# Side-chain substitutions in a minibinder against TraO

Our target was the conjugative transposon protein TraO, from Flavobacteriales.

Target sequence: MKKNVLILFLVCFCILAEAQGRRKNQSAVHAEYGYVMEKADLSAGFMVKGGYIKVFGEKGFLGKVEGFYQDYEISYLDNQILPYHKYGLNVNAGYSYEGLAPVYINGWLGGYAGYETVNDGNSKDPKYNAEIPVPVKGFVYGISGSAEIEFAFARKFSFLANYTQFYDLKSEFSKSNYGLFGGFRYYIN

Starting binder: SMQIEILEALREMKREEKRRVRRRIRELKERGDPEDEDEIRDLEVKDRMVTFQIFMIEMVIEWLQQ

Backbone model:
């Protein structure tokens, strides 16, 4: 059974897959889902991000604007775990190494700004119903760096594998976290 | 077996595709027309994809023969 499924997949991939080289001035949209972990604490969560990419010229320079939503947990006194949400925009400049096309190795540097919420905006902790001594909502901003592998498996589609390091320059509750993402990119032109 | 026969037929189909792609690349490079650079790049990418597909087929054939 599993052998026949593998053979069918391989036949379909060999017949249907088609890769093309990168074009100057291409535009694309993407969506990614990932696992997010804070470096100093192993509190795990998820993140979704999506947006728009523009290829500039023929030398592999890229620009990206994406929205994101991050959902994970933070530790609070007496072993409490509070929900943590962050959403916002991230703007990146990037470079793509094209020598292994249809596999592309991309690097990104960017800045983000957004909003964070702790404990779903509830100022009282769940265990003792006691006042949380810091704001449970706030503006955040920071910088990000990414390493990304892109596999162009169809005429307009790529699969993405992405590692992104986030460093919060302003946040009440987090300092740095990272995410491992998978997703897809669709080239409009 | 039939599974291996199917894969061997697929492999030969892809090998023929690779020969056609390499022939087209050679033709375009011999002309030396700068307007063909994008097509040459696309064909070189296609050649690498076809080579990877052949490699995958050969790996699965070997696995089935164990």
């Amino acid at each position: 059974m599993k052998k026949n499924v593998l053979i069918l997949f391989l036949v379909c991939f060999c017949i249907l897959a088609e890769a093309q080289g990168r074009r100057k001035n291409q535009s694309a949209v993407h969506a990614e889902y990932g696992y997010v972990m804070e470096k100093a604490d192993l509190s795990a969560g998820f993140m979704v991000k999506g947006g728009y990419i523009k290829v500039f010229g023929e030398k592999g320079f890229l620009g990206k604007v994406e929205g994101f939503y991050q959902d994970y947990e933070i530790s609070y006194l007496d072993n409490q775990i509070l929900p943590y949400h962050k959403y916002g925009l991230n703007v990146n400049a990037g470079y793509s190494y094209e020598g292994l096309a249809p596999v592309y190795i991309n690097g990104w540097l960017g800045g983000y700004a957004g909003y964070e919420t702790v404990n779903d905006g509830n100022s009282k902790d769940p265990k003792y119903n006691a006042e949380i001594p810091v704001p449970v909502k706030g503006f955040v901003y920071g910088i990000s760096g990414s390493a990304e592998i892109e596999f162009a498996f169809a005429r307009k589609f790529s699969f993405l594998a992405n590692y992104t390091q986030f460093y919060d320059l302003k946040s009440e509750f987090s300092k740095s976290n990272y995410g491992l993402f998978g997703g897809f990119r669709y080239y409009i032109n | 077996s039939m599974q291996i026969e199917i894969l061997e037929a697929l492999r030969e189909m892809k090998r023929e595709e690779k020969r056609r792609v390499r022939r087209r690349i050679r033709e375009l490079k011999e002309r030396g027309d700068p307007e063909d650079e994008d097509e040459i790049r696309d064909l070189e990418v296609k050649d690498r994809m076809v080579t990877f597909q052949i490699f995958m087929i050969e790996m699965v054939i070997e696995w089935l023969q164990q």

Every structure and binding outcome here was computed, and none was measured.

## Val45→Pro + Met49→Leu + Gln53→Phe + Met56→Leu

In the binder's second helix, Val45 and Met49 lay against target Pro102, while Gln53 and Met56 met target Phe13. This candidate was predicted to associate far less readily than the parent sequence, meaning the best design so far, which only a better candidate could replace.

Leu49 gained target Ala17, Glu18 and Ala19, but Phe53 lacked glutamine's hydrogen bond and Leu56 lost target Phe13. Proline may also have strained the helix.

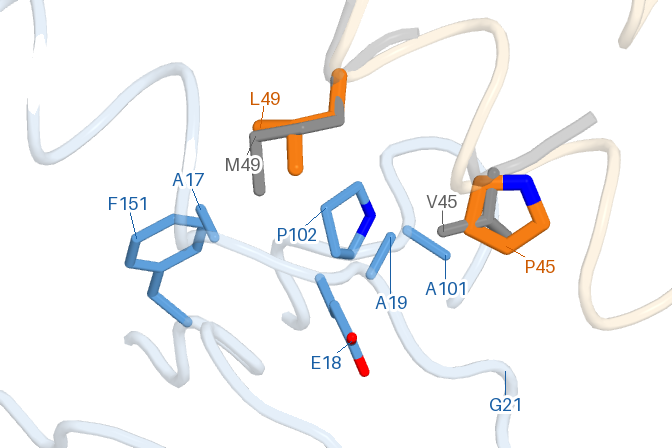
Met49→Leu and Val45→Pro near target Ala19, Pro102 and Phe151, with old side chains gray, new ones orange and target residues blue. Only one of the repeated predictions is pictured each time, with dashes for its possible hydrogen bonds; the discussion ignores those that don't recur across predictions.

## Leu7→Phe + Gln53→Asp + Met56→Gln

Binder Leu7 touched target Ile7, Gln53 hydrogen-bonded to the target's Phe13 backbone, and Met56 covered target Leu10 and Phe13. Computed binding was much weaker. The candidate had no reliable placement, perhaps because polar groups suited that greasy helix poorly.

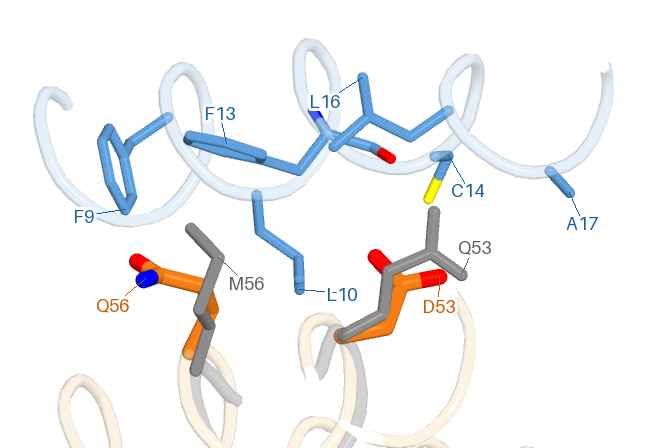
Gln53→Asp and Met56→Gln near target Leu10, Phe13 and Cys14.

## Asp38→Tyr + Phe52→Leu + Gln53→Ser

Binder Asp38 had no lasting partner, whereas Phe52 and Gln53 both met target Phe13. Carrying these substitutions, the binder was predicted to be far weaker. Its position was uncertain, though smaller side chains may have left that target ring exposed.

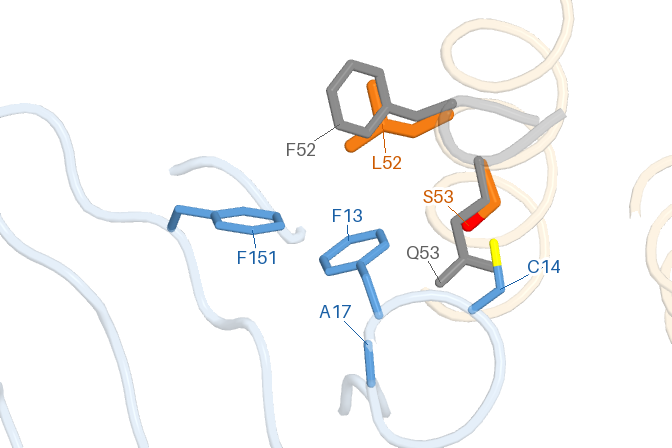
Gln53→Ser and Phe52→Leu near target Phe13, Cys14 and Phe151.

## Gln3→Met + Val45→Phe + Arg48→Lys

Binder Gln3 hydrogen-bonded to target Asn4, and Arg48 to the backbone of target Ala101, which binder Val45 also touched. The predicted change in binding was a large decrease. No dependable arrangement emerged; phenylalanine may have crowded the space that valine filled.

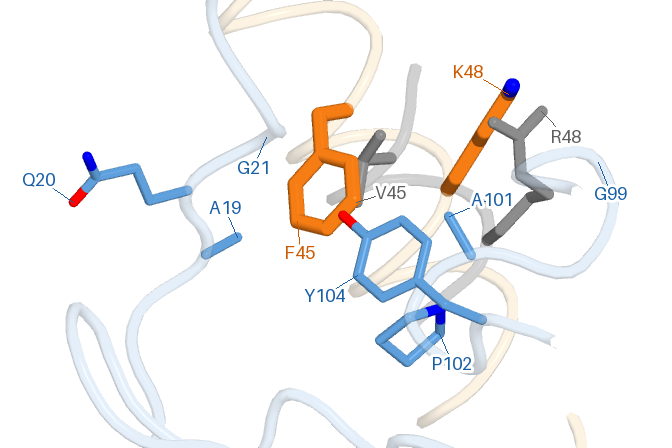
Val45→Phe and Arg48→Lys near target Ala19, Ala101 and Pro102.

## Asp42→Gln + Arg48→Asn + Gln53→Trp + Trp63→Tyr

Binder Asp42 formed a salt bridge with target Arg23, Arg48 and Gln53 bonded to target backbone, and Trp63 met target Lys3 and Leu6. In sum, the prediction was a major setback. The complex was poorly defined, possibly because several polar anchors changed together.

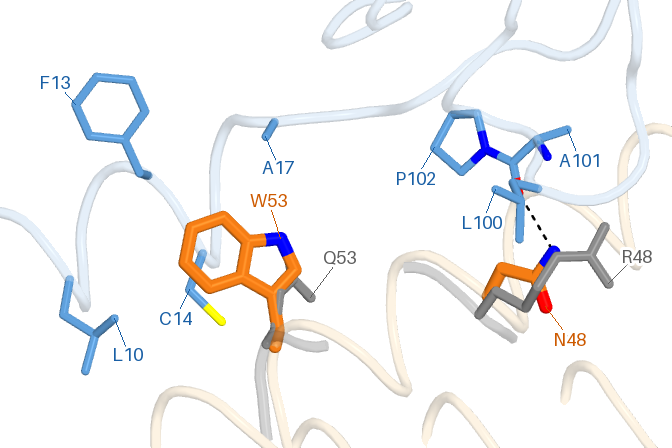
Gln53→Trp and Arg48→Asn near target Phe13 and Ala101.

## Val45→Thr + Phe52→Ser + Gln53→Leu

Binder Val45 nestled among target Ala19, Ala101 and Pro102, while Phe52 and Gln53 touched target Phe13. The candidate was expected to associate much less readily. It docked without certainty, and hydroxyls at formerly nonpolar contacts were one possible cause.

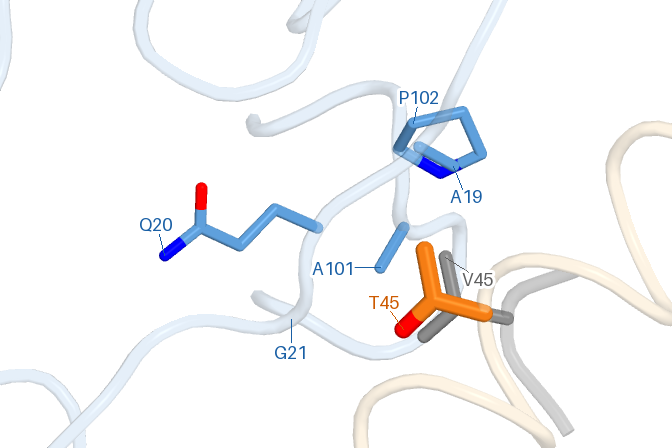
Val45→Thr near target Ala19, Ala101 and Pro102.

## Gln3→Leu + Met56→Phe + Ile57→Phe + Trp63→Glu

Binder Gln3 met target Asn4, Met56 and Ile57 shared target Leu10, and Trp63 reached target Leu6. Binding was computed to be far weaker. No trustworthy contacts remained to inspect, but neighboring phenylalanines may have been too bulky against the target helix.

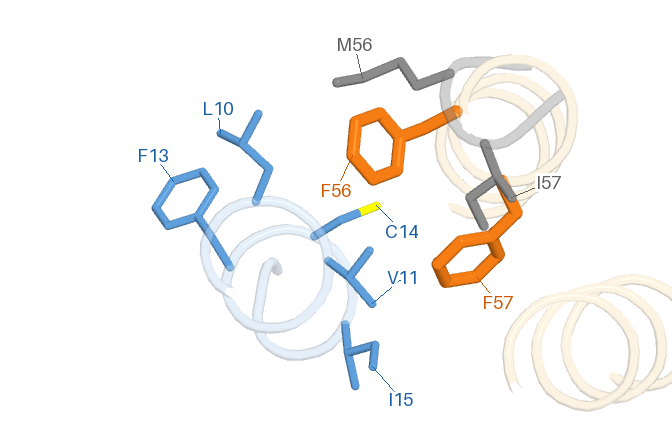
Met56→Phe and Ile57→Phe near target Leu10, Phe13 and Cys14.

## Met13→Ala + Lys14→Arg + Asp42→Asn + Gln53→Glu

Binder Met13 grazed target Ile15, while Lys14, Asp42 and Gln53 bonded to the target backbone at Cys14, Gly21 and Phe13, respectively. With these substitutions, the modelled binder was much weaker than the parent sequence.

Binder Asn42 kept its backbone bond but had no salt bridge to target Arg23. Arg14 and Glu53 still packed against the target without their hydrogen bonds, suggesting that packing alone was insufficient.

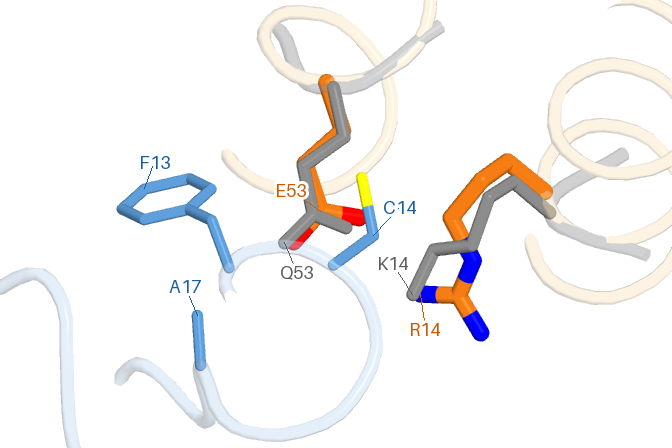
Gln53→Glu and Lys14→Arg near target Phe13 and Cys14.

## Gln3→Glu + Lys14→Leu + Phe52→Leu + Leu64→Ile

The original binder residues contacted target Asn4, Cys14, Phe13 and Lys3, in that order. Predicted binding decreased. Binder Glu3 gained a salt bridge to target Lys3, which Ile64 still touched, and Leu52 switched to target Phe151. Hydrogen bonds lost at binder positions 3 and 14 may have outweighed the new bridge.

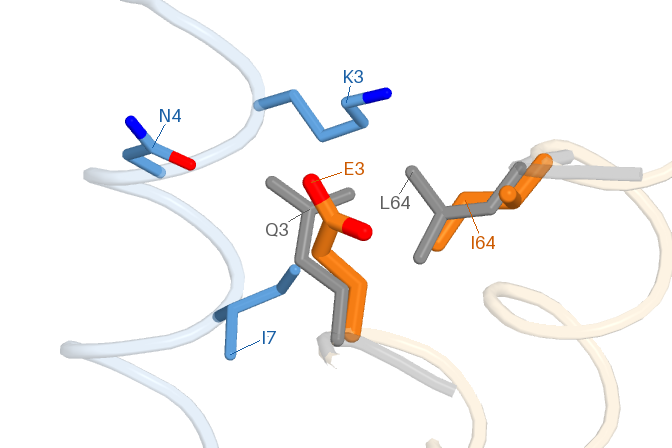
Gln3→Glu and Leu64→Ile near target Lys3, Asn4 and Ile7.

## Arg41→His + Phe52→Ile + Ile57→Tyr + Val60→Leu

Binder Arg41 brushed target Arg22, Phe52 met target Phe13, and Ile57 and Val60 shared target Leu10. Overall, this was a large predicted setback. The binder found no convincing position; tyrosine may have fitted poorly in place of the smaller isoleucine.

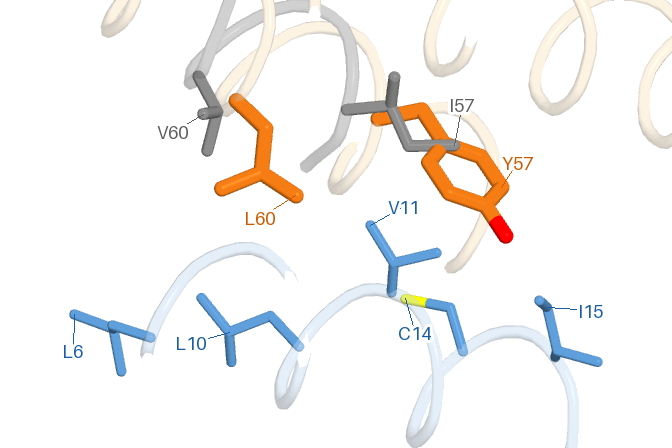
Ile57→Tyr and Val60→Leu near target Leu6, Leu10 and Cys14.

## Arg48→Asn + Phe52→Arg + Ile57→Tyr

Binder Arg48 bonded to target Ala101, while Phe52 and Ile57 lined the target helix. This candidate was modelled as associating far less readily. Its placement was unresolved, though a shorter reach at 48 and added charge at 52 were plausible costs.

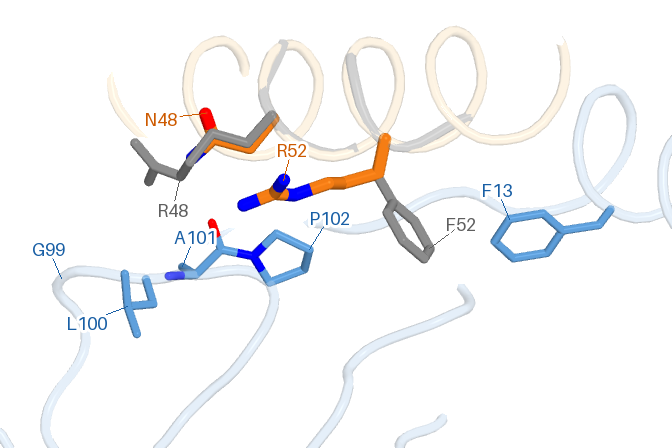
Arg48→Asn and Phe52→Arg, overlaid on the parent sequence's pose, near target Phe13 and Ala101.

## Asp38→Ile + Arg41→Lys + Met49→Leu

Binder Asp38 lacked a steady contact, Arg41 skimmed target Arg22, and Met49 rested on target Pro102 and Phe151. Computed binding was tighter, and this candidate became the parent sequence.

Binder Ile38 only grazed target Arg23, but Lys41 packed against target Gly21 and bonded to the Arg22 backbone. Leu49 added target Ala17 and Glu18, and Asp42 gained target Gln20. Fuller engagement of this loop probably helped, although no substitution was isolated and Leu49 had also appeared in the first candidate.

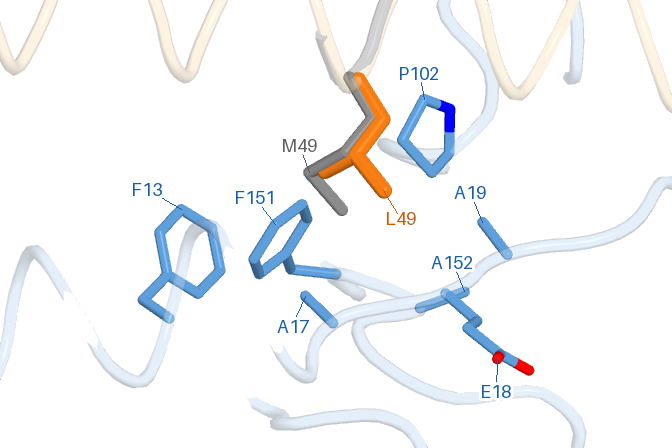
Met49→Leu near target Ala17, Glu18, Pro102 and Phe151.

## Gln3→Ser + Met13→Asn + Asp42→Glu

Binder Gln3 bonded to target Asn4, Met13 brushed target Ile15, and Asp42 held target Gln20, Gly21 and Arg23. So altered, the binder was predicted to be far weaker than the new parent sequence.

Binder Ser3 lost the hydrogen bond, and neither Asn13 nor Glu42 held a steady contact. Since glutamate preserved the charge, side-chain length seemed to matter at 42.

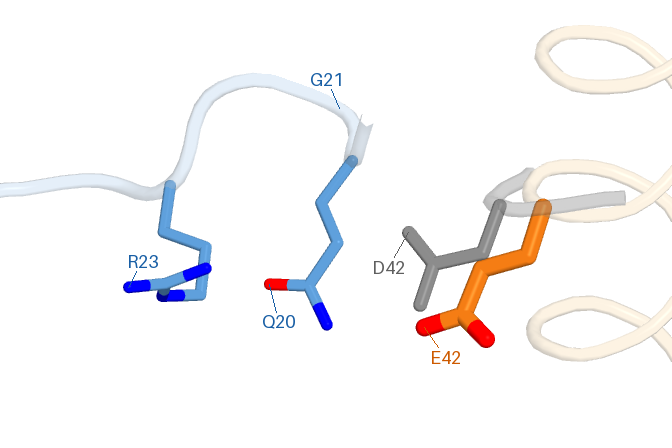
Asp42→Glu near target Gln20, Gly21 and Arg23.

## Leu10→Tyr + Ile38→Met + Asp42→Gln

Binder Leu10 lay on target Val11 and Cys14, while Ile38 grazed target Arg23 and Asp42 paired with it. Predicted binding fell sharply. No reliable complex emerged, perhaps reflecting the missing charge or tyrosine's bulk.

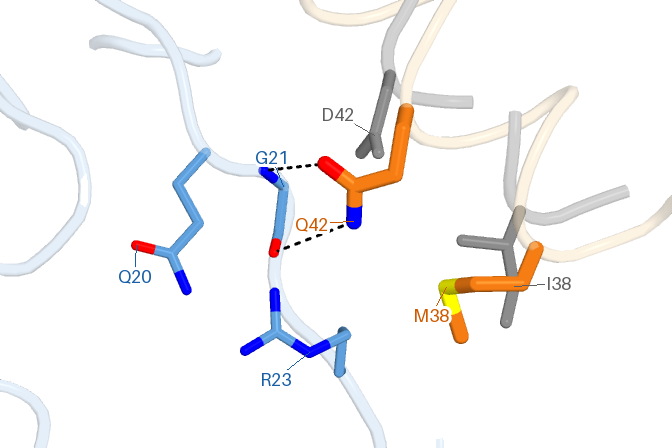
Asp42→Gln and Ile38→Met near target Gln20, Gly21 and Arg23.

## Lys14→Leu + Ile57→Leu + Val60→Ser

Binder Lys14 and Ile57 met target Cys14, and Val60 covered target Leu6 and Leu10. The prediction amounted to a setback. Binder Leu57 kept isoleucine's partners, so the likelier costs were the hydrogen bond lost at 14 and Ser60's faint contact with the target leucines.

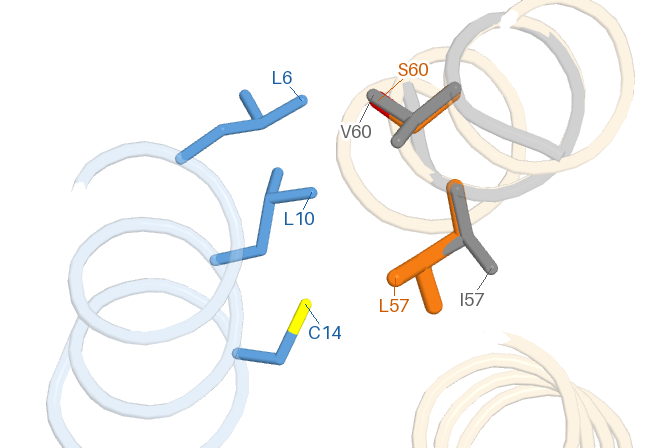
Ile57→Leu and Val60→Ser near target Leu6, Leu10 and Cys14.

## Gln3→Glu + Lys14→Tyr + Lys41→Gln + Ile57→Trp

Binder Gln3, Lys14 and Lys41 bonded to target Asn4, Cys14 and Arg22, respectively, and Ile57 also touched that cysteine. Association was predicted to occur much less readily. The geometry was uncertain, but large rings may have crowded target Cys14.

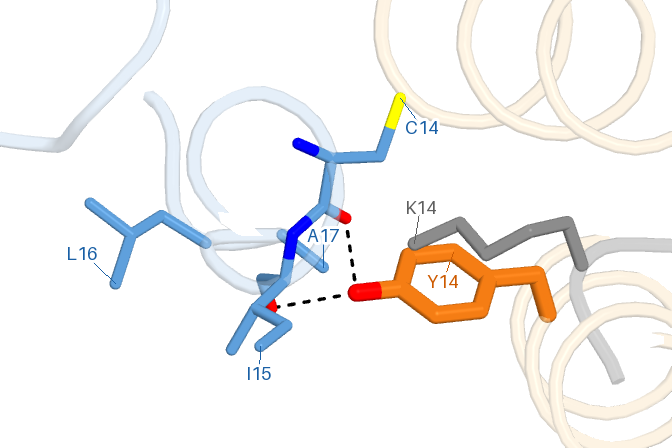
Lys14→Tyr near target Cys14 and Ile15.

## Lys41→Asp + Val45→Ala + Phe52→Arg + Met56→Arg

Binder Lys41 and Val45 engaged the target loops, while Phe52 and Met56 shared target Phe13. The computation gave far weaker binding. There was no credible placement, possibly because arginines were costly to bury against a nonpolar surface.

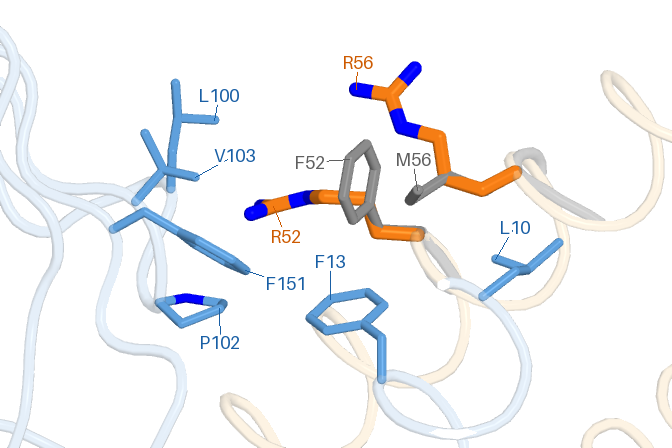
Met56→Arg and Phe52→Arg, overlaid on the parent sequence's pose, near target Leu10, Phe13 and Phe151.

## Gln3→Arg + Arg23→Glu + Phe52→Leu + Val60→Phe

Binder Gln3 met target Asn4 and Ile7, Phe52 met target Phe13, and Val60 met target Leu6 and Leu10. The binder's own Arg23 had no steady target partner. Carrying these substitutions, the binder was predicted to be stronger, and it became the parent sequence.

Binder Phe60 and Leu64 both gained target Ile7, Leu52 moved to target Phe151, and Glu23 stayed unengaged. Arg3 kept the bond to target Asn4 despite the like charge of target Lys3 nearby. Broader packing by Phe60 may have outweighed contacts lost at binder Leu7, Lys14 and Ile57, but it was never tried alone.

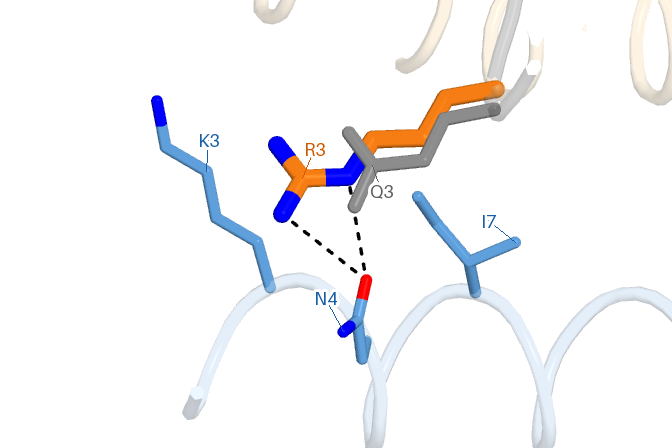
Gln3→Arg near target Lys3, Asn4 and Ile7.

## Gln3→Arg + Arg23→Glu + Asp38→Ile + Arg41→Lys + Met49→Leu + Phe52→Leu + Val60→Phe

That left us with the best design, which carried these seven substitutions and was predicted to bind far better than the start.

Final binder: SMRIEILEALREMKREEKRRVRERIRELKERGDPEDEIEIKDLEVKDRLVTLQIFMIEMFIEWLQQ

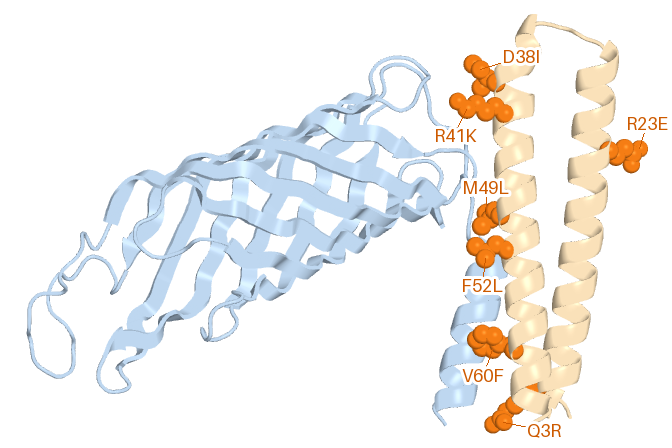
The whole final complex, with the target pale blue, the binder pale orange and side chains that differ from the start as orange spheres.

So what did TraO want from a binder? Along its helix, the predictions favored nonpolar side chains: binder Leu10, Met56, Ile57, Phe60, Trp63 and Leu64. Around target Pro102 and Phe151, they favored the aliphatic Val45, Leu49 and Leu52.

They also favored well-placed polar groups. Binder Asp42 supplied a short acid for target Arg23, Arg3 bonded to target Asn4, and binder Lys14, Lys41, Arg48 and Gln53 bonded to target backbone.

Because substitutions always came in groups, the warnings remained inferences. The predictions went against replacing binder Asp42, Val45, Arg48, Gln53 or Met56, giving up the hydrogen bond at 14, and placing aromatic rings at 57 or polar side chains at 52 or 60.